# Fitting a nanobody to the helices of a sigma factor

The surface covered by this nanobody is a largely helical face of a Sigma-70 family RNA polymerase sigma factor from Anaerosolibacter carboniphilus, where nonpolar side chains mingle with polar and charged ones. All structures and binding outcomes here were predicted by computation, and none was measured.

Target sequence: MKNIPLTHENQDYLFYIMDSSSKMQQSTNQSQIKKLKKILQKAIEMELTEKQKQILLMYYYENKNQRQIAEELSMNQSNVSRNLRQAERKLKKINEYITDYAL

Starting nanobody: QVQLQESGGGLVQAGGSLRLSCTYSGQPLLILVFGWFRQAPGKERETVATIPAAGDRTQYADAVKGRFTISRDNAKDTVYLEMNSLKPEDTAVYYCASLFLASLDSLKINWGQGTQVTVSS

Structure prediction before any mutation:
Amino acid sequence: MKNIPLTHENQDYLFYIMDSSSKMQQSTNQSQIKKLKKILQKAIEMELTEKQKQILLMYYYENKNQRQIAEELSMNQSNVSRNLRQAERKLKKINEYITDYAL
Amino acid sequence: QVQLQESGGGLVQAGGSLRLSCTYSGQPLLILVFGWFRQAPGKERETVATIPAAGDRTQYADAVKGRFTISRDNAKDTVYLEMNSLKPEDTAVYYCASLFLASLDSLKINWGQGTQVTVSS
């Protein structure tokens, strides 16, 4: 994961994002949300495999259990479980990076 | 999907204390930050405090610094707002919210239903 310099603006970023998002009618405040999305997207692309991204989306967005995922992807269930846990761990590290160092 | 439920509001005398709780449920892909917000009658909703889901960098609105504390208990899936030295101007509906990754390229805010805090003089 690439280092992003810590600045004064980055230190207050999460507060500003939450404040700006609560006012949802303010389209000019969307630039900080777009920056956060770009950083998240880059980190996810660098850290997660395509299989891990697919398993995350099937599990969390499509509400499939690990057995269903294994069947659809032609994997055994233990490999699905391992990939899911690895992906979750990588996302947690990305989240920690973003809250401590990025922005 | 993530759901948030606030509790702990009520009527309190000026100078008193309350602790608000926000329990979250569901299996979000990733929660980035929790926040407490408030809205007094006839006023815009304002941010009170934020805490990241991973890490301890809390932030507060100037009006509540030194009096309010946001904290998180990951074992209970709960975020707290400890409110001390309450003033009548703290009277508002308090909302819990979370910023979360709804898909790999979508961020959304999820809101609770709110809990009333009334501070009498």
């Amino acid at each position: 994961m690439k280092n992003i310099p810590l600045t004064h603006e980055n230190q207050d970023y999460l507060f500003y994002i939450m404040d700006s998002s609560s006012k949802m009618q303010q389209s000019t405040n969307q630039s900080q949300i777009k920056k956060l999305k770009k950083i998240l997207q880059k980190a996810i692309e660098m850290e997660l495999t395509e299989k891990q991204k697919q398993i995350l989306l099937m599990y969390y967005y499509e509400n499939k259990n690990q057995r269903q995922i294994a069947e659809e992807l032609s994997m055994n269930q233990s490999n699905v479980s391992r990939n899911l846990r690895q992906a979750e761990r990588k996302l947690k590290k990305i989240n920690e990076y973003i809250t401590d160092y990025a922005l | 999907q993530v759901q948030l439920q606030e509790s702990g509001g009520g009527l309190v005398q000026a100078g008193g204390s309350l602790r608000l709780s926000c329990t979250y449920s569901g299996q979000p892909l990733l929660i980035l930050v929790f926040g407490w917000f408030r809205q007094a009658p006839g006023k815009e909703r304002e941010t009170v405090a934020t805490i990241p889901a991973a890490g301890d960098r809390t932030q507060y609105a100037d009006a509540v610094k030194g009096r309010f504390t946001i904290s998180r208990d990951n074992a209970k899936d709960t975020v707290y707002l400890e409110m001390n030295s309450l003033k009548p101007e703290d009277t508002a509906v308090y909302y819990c919210a979370s910023l979360f990754l709804a898909s790999l390229d979508s961020l959304k805010i999820n809101w609770g239903q709110g809990t009333q805090v009334t501070v009498s003089s």

Numbering runs sequentially along each chain, without an antibody scheme. All three binding loops (CDR1, CDR2 and CDR3) met the target, as did part of the framework.

## CDR1 and CDR3 along the target helices

The first mutant paired L32Y with D105T, and predicted affinity decreased. In CDR1, L32 had rested against target L36, while D105 in CDR3 met target Q41. Tyrosine may have been too bulky, but the complex could not be modelled reliably.

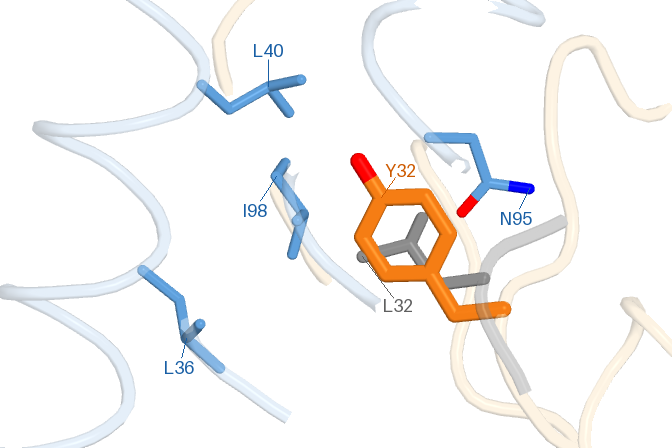
L32Y, with the old side chain in gray, the new in orange, and target L36, L40, N95 and I98 in blue. Dashes in these pictures mark polar contacts in a single prediction; the description keeps to bonds found in a majority of the models.

L32D, G35H and I109T together were predicted to weaken binding greatly. They put a charge where leucine had met target L36, added bulk near target M18, and made the residue facing target S21 more polar. No dependable structure emerged, though burying an unpaired charge is generally costly.

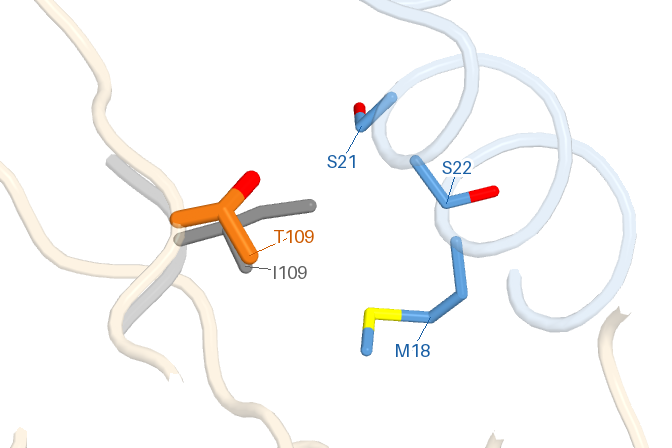
I109T, overlaid on the earlier design's pose, near target M18, S21 and S22.

With P52F, L99E and L104V, predicted affinity was far lower. Binder P52 had touched target T99, binder L99 had grazed target I17, M18 and L36, and binder L104 had nestled against target I44, K53 and L57. The mutant's placement was uncertain, but glutamate seemed ill suited to such oily neighbors.

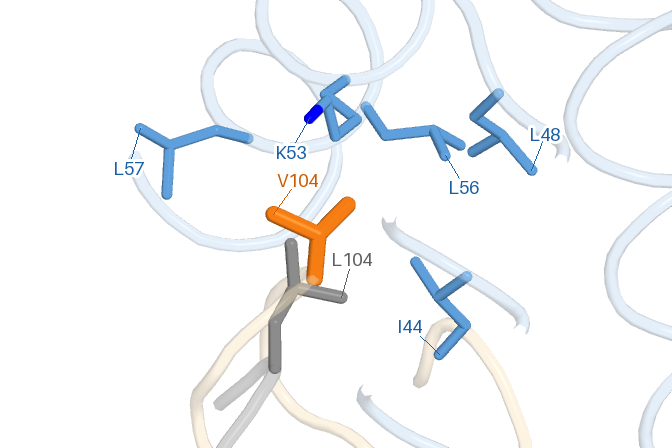
L104V among target I44, K53 and L57.

Combining L99T with L104V also sharply decreased predicted affinity, leaving no trustworthy pose. A new charge was therefore not required for a large loss. Both mutations shortened CDR3 leucines, suggesting that one or both needed their full nonpolar reach.

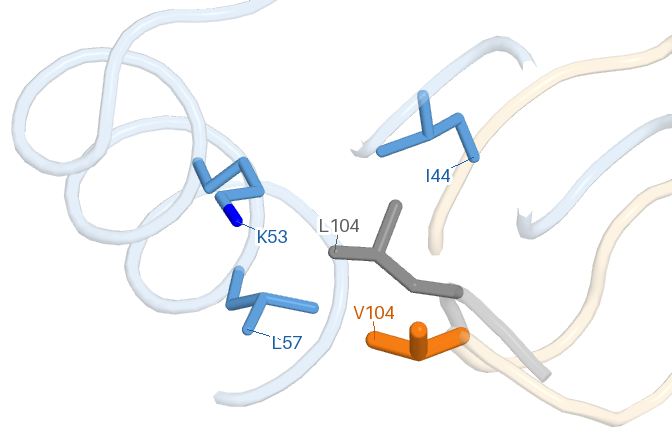
L104V beside target I44, K53 and L57.

T50S, L101W and I109D were predicted to diminish binding. Binder T50 had lain against target F15 and M18, binder L101 against target L40, and binder I109 against target S21. Without a reliable model, the lost methyl group, larger ring and added charge all remained possible causes.

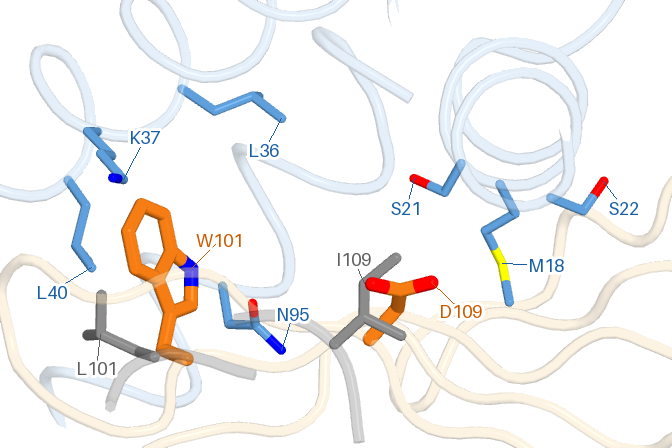
L101W and I109D with target M18, S21, L36 and L40.

## CDR1 and CDR2 around the target's C-terminal helix

Predicted affinity fell steeply for L32A, P52S and A97I. Alanine removed most of the side chain that had reached target L36, serine replaced the ring against target T99, and isoleucine added bulk near target M18. Gaps or crowding may have resulted, but the new contacts were unresolved.

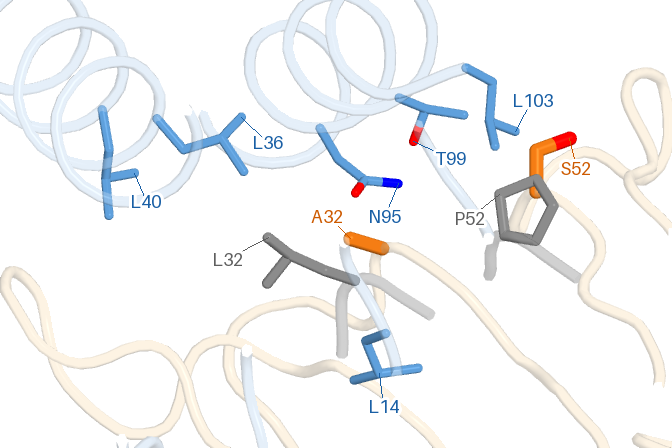
L32A and P52S near target L14, L36 and T99.

The pair P52A and D105S was predicted to be harmful. It trimmed the side chains that had met target T99 and Q41, and gave no clear binding arrangement. Proline restrains the backbone, so its loss might also have loosened CDR2.

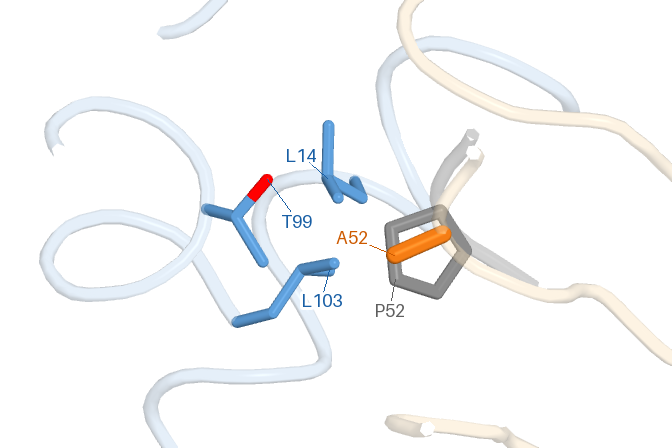
P52A beside target L14, T99 and L103.

For L29S with P52K, predicted affinity was lower, and the starting nanobody remained the best design so far. Binder L29 had occupied a hydrophobic patch of target L56, Y60 and L91, which serine would probably cover poorly. Lysine also put a long, charged chain at the position facing target T99, although neither new residue could be placed with confidence.

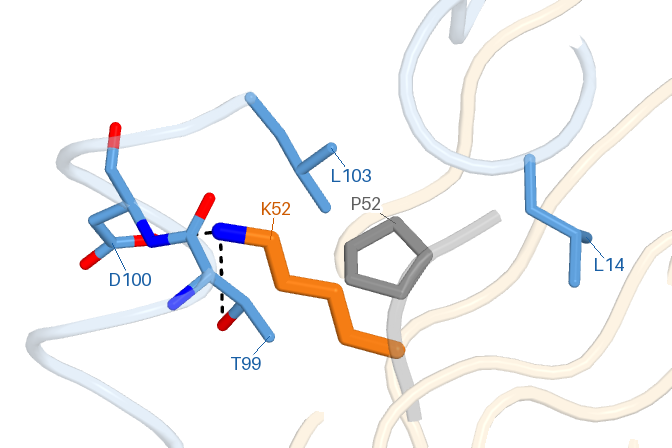
P52K near target L14, T99, D100 and L103.

For L29I, V33A and G55N, predicted affinity was higher, and this became the best design so far. Binder I29 kept target Y60 but gave up L56 and L91, while binder A33 kept target L14 but lost M18. In CDR2, N55 formed a hydrogen bond to target D100 where glycine had made no lasting contact.

Nearby, binder P52 reached target L14, and binder A54 traded its backbone hydrogen bond to target T99 for packing against N95 and T99. A better seated CDR2 may have outweighed the CDR1 losses, but no mutation was tested alone.

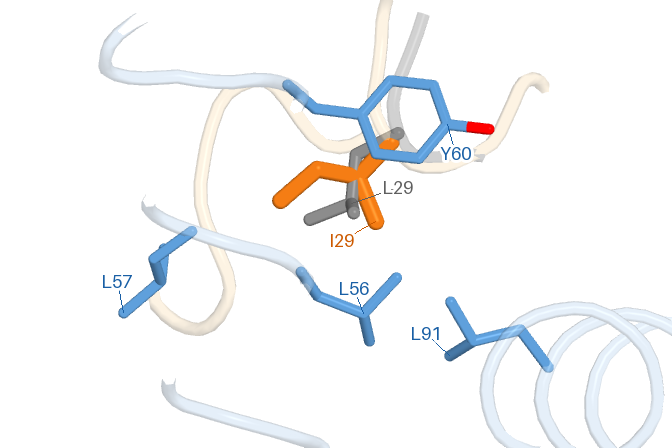
L29I with target L56, L57, Y60 and L91.

Adding L30T, G35W and L107F to that design was predicted to weaken binding. Binder W35 reached target M18 and L103, and binder F107 added target K37 to the leucine's contacts with L36 and L40. However, the nanobody shifted: its residue 30 left target L91 and N95 for Y61, its I31 lost a backbone hydrogen bond to target N95, and its L32 left target L36. New hydrogen bonds from binder Q27 and I29 apparently did not compensate.

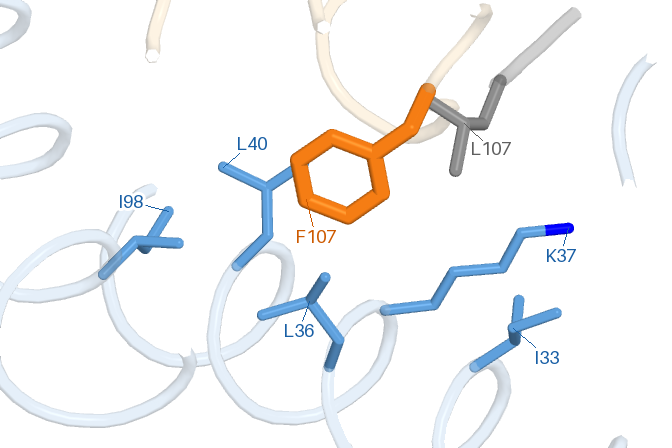
L107F among target I33, L36, K37 and L40.

## CDR3 and the target's nonpolar patches

A54S with L104N greatly decreased predicted affinity. Binder A54 had fitted against target N95, E96 and T99, and binder L104 against target I44, K53 and L57. No reliable pose was found, but asparagine's polar amide would plausibly be a poor substitute for leucine in that patch.

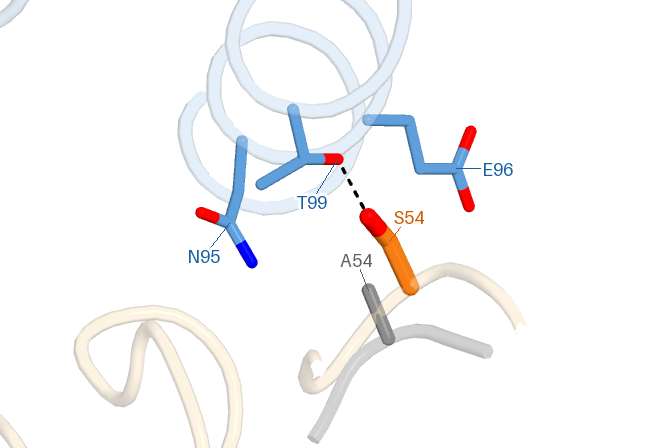
A54S beside target N95, E96 and T99.

S106D with I109Y was predicted to boost binding, and both were carried forward. Where isoleucine had met target S21, tyrosine lay against target M18 and I33 and hydrogen-bonded to the backbone of I17 and M18. Its ring can cover nonpolar surface while its hydroxyl reaches polar backbone atoms. Binder residue 106 had no consistent contact before or after, so Y109 was the likelier contributor, though it was not isolated.

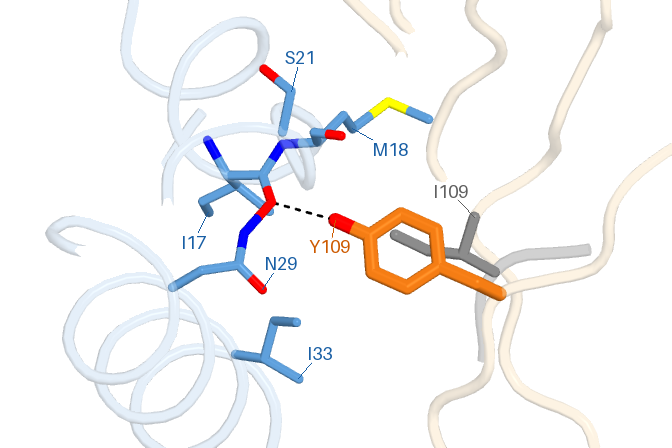
I109Y with target I17, M18, S21 and I33.

Predicted affinity was much lower after I29H and L104I. Histidine made the residue facing target Y60 more polar, while isoleucine moved a branch point in the side chain facing target I44, K53 and L57. Shape might therefore matter as well as hydrophobicity at binder position 104, but the uncertain structure and paired mutation left this open.

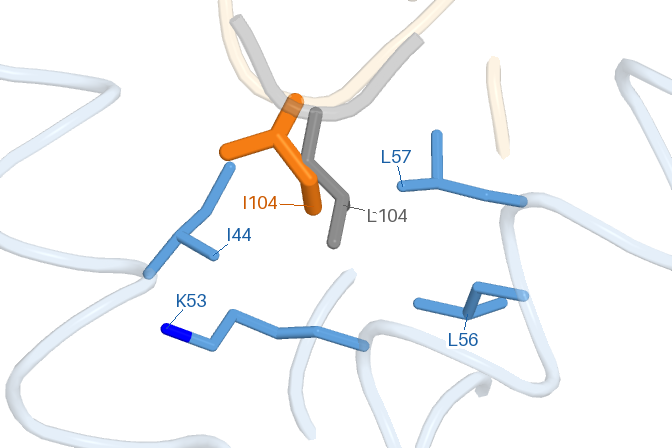
L104I near target I44, K53, L56 and L57.

## The nanobody's flank on the N-terminal helix

T50K and N55L were predicted to be very harmful. Binder T50 had contacted target L14, F15 and M18, whereas lysine found no stable partner, and binder A33, F37 and T47 also lost contacts along that helix. Binder L55 settled against target T99 and D100, which asparagine had by then only brushed. The long, charged lysine probably disturbed a close nonpolar fit.

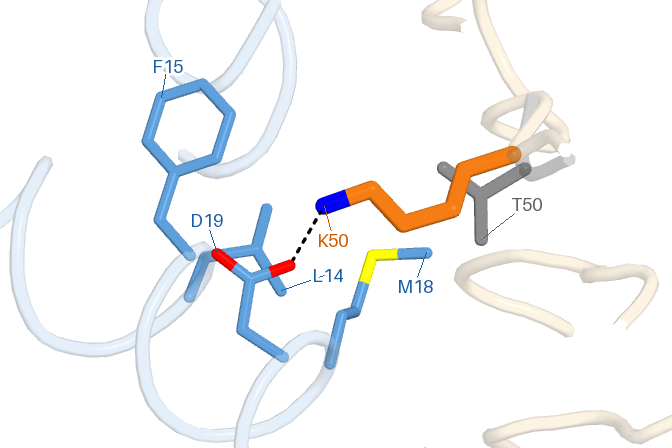
T50K with target L14, F15, M18 and D19.

F34D and I51V increased predicted affinity, giving a new best design so far. Binder residue 34 only skimmed target M18 in either form, and residue 51 lost a marginal contact with target L14, so their own contacts did not explain the result. The effect may have been indirect: binder R57 gained a salt bridge to target D12, and binder L32 reached target L14 as binder T50 and P52 left it.

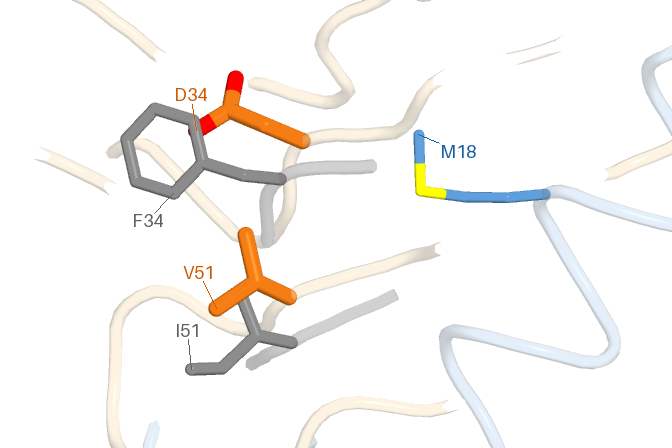
F34D and I51V with target M18.

The reversion D34F, together with D105A, lowered predicted affinity. The nanobody moved, its F34 made no steady contact, and the backbone hydrogen bond from its residue 105 switched from target K37 to Q41. Binder D106 gained a salt bridge to target K37, but framework residues F37 and T47 lost their respective links to target S22 and D19, perhaps the greater cost.

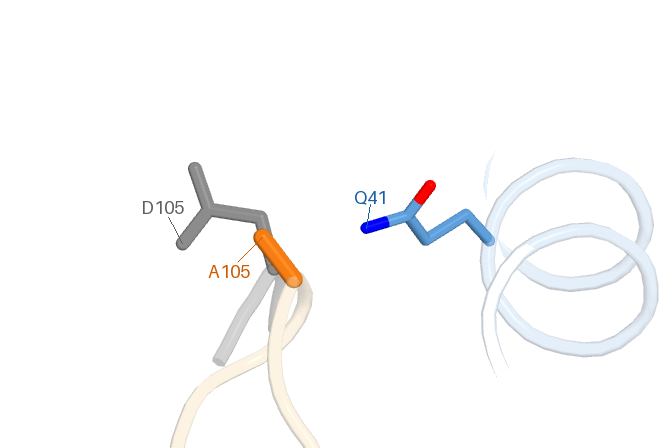
D105A beside target Q41.

## The loops near target Y60 and Y61

Q27L, L99E and S103G were predicted to diminish binding severely. The original residues had contacted target Y60, M18 and Y61, respectively. Charge beside the methionine or glycine's flexibility in CDR3 could have contributed, but no credible pose was available to distinguish them.

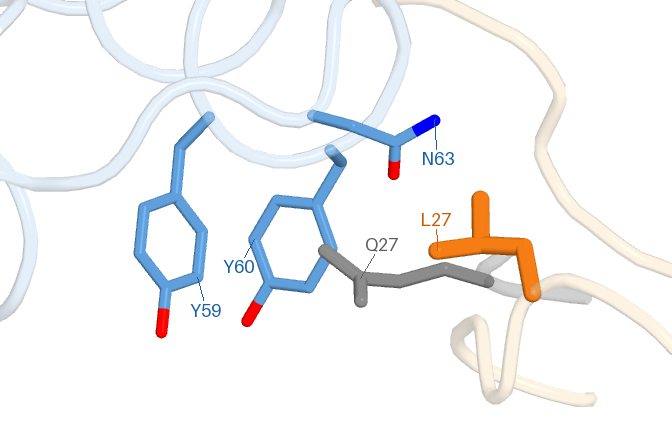
Q27L, overlaid on the earlier design's pose, near target Y59, Y60 and N63.

With L32F, L101P and S103R, predicted affinity dropped sharply. Binder L32 had bridged target L14 and L36, while binder L101 and S103 had met target L40 and Y61. The new geometry was uncertain; larger side chains may have crowded the interface, and proline may have bent CDR3.

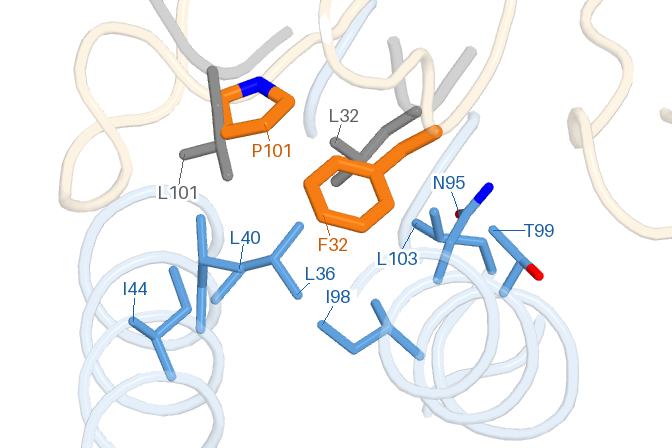
L32F and L101P with target L36, L40, I44 and N95.

## The interface as a whole

The best design overall carried L29I, V33A, F34D, I51V, G55N, S106D and I109Y. Its predicted affinity was far higher than the starting nanobody's, and its interface was modelled with confidence.

Final nanobody: QVQLQESGGGLVQAGGSLRLSCTYSGQPILILADGWFRQAPGKERETVATVPAANDRTQYADAVKGRFTISRDNAKDTVYLEMNSLKPEDTAVYYCASLFLASLDDLKYNWGQGTQVTVSS

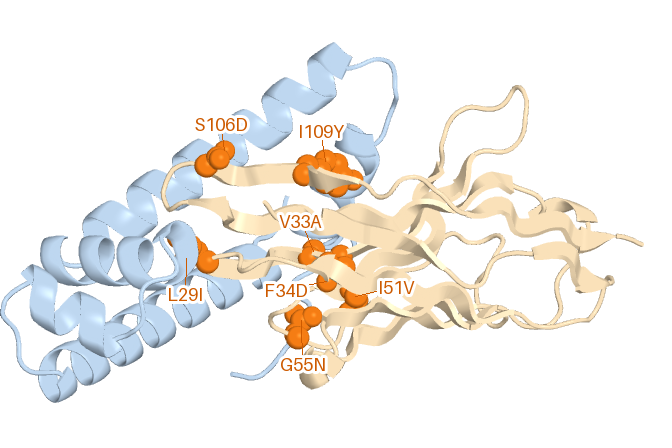
The final complex, with the target in pale blue, the binder in pale orange and the mutated side chains as orange spheres.

The predictions favor leucines at binder positions 32, 99, 101 and 104, covering target L14, M18, L36, L40, I44 and L57. Every mutant that replaced one had lower predicted affinity, always by a wide margin when 99 or 104 was involved, although each carried other mutations too. They also favor tyrosine at binder position 109 against target M18 and I33, an aliphatic residue at 29 against target Y60, and keeping the binder's compact T50 and P52.

Around this core, the models favor preserving binder L30 and L107, the framework's grip on the N-terminal helix, and the polar links from binder I31, T47 and R57 to target N95, D19 and D12. They argue against charges facing the nonpolar patches, shortening or enlarging the core leucines, and gaining new contacts at the price of dislodging established ones.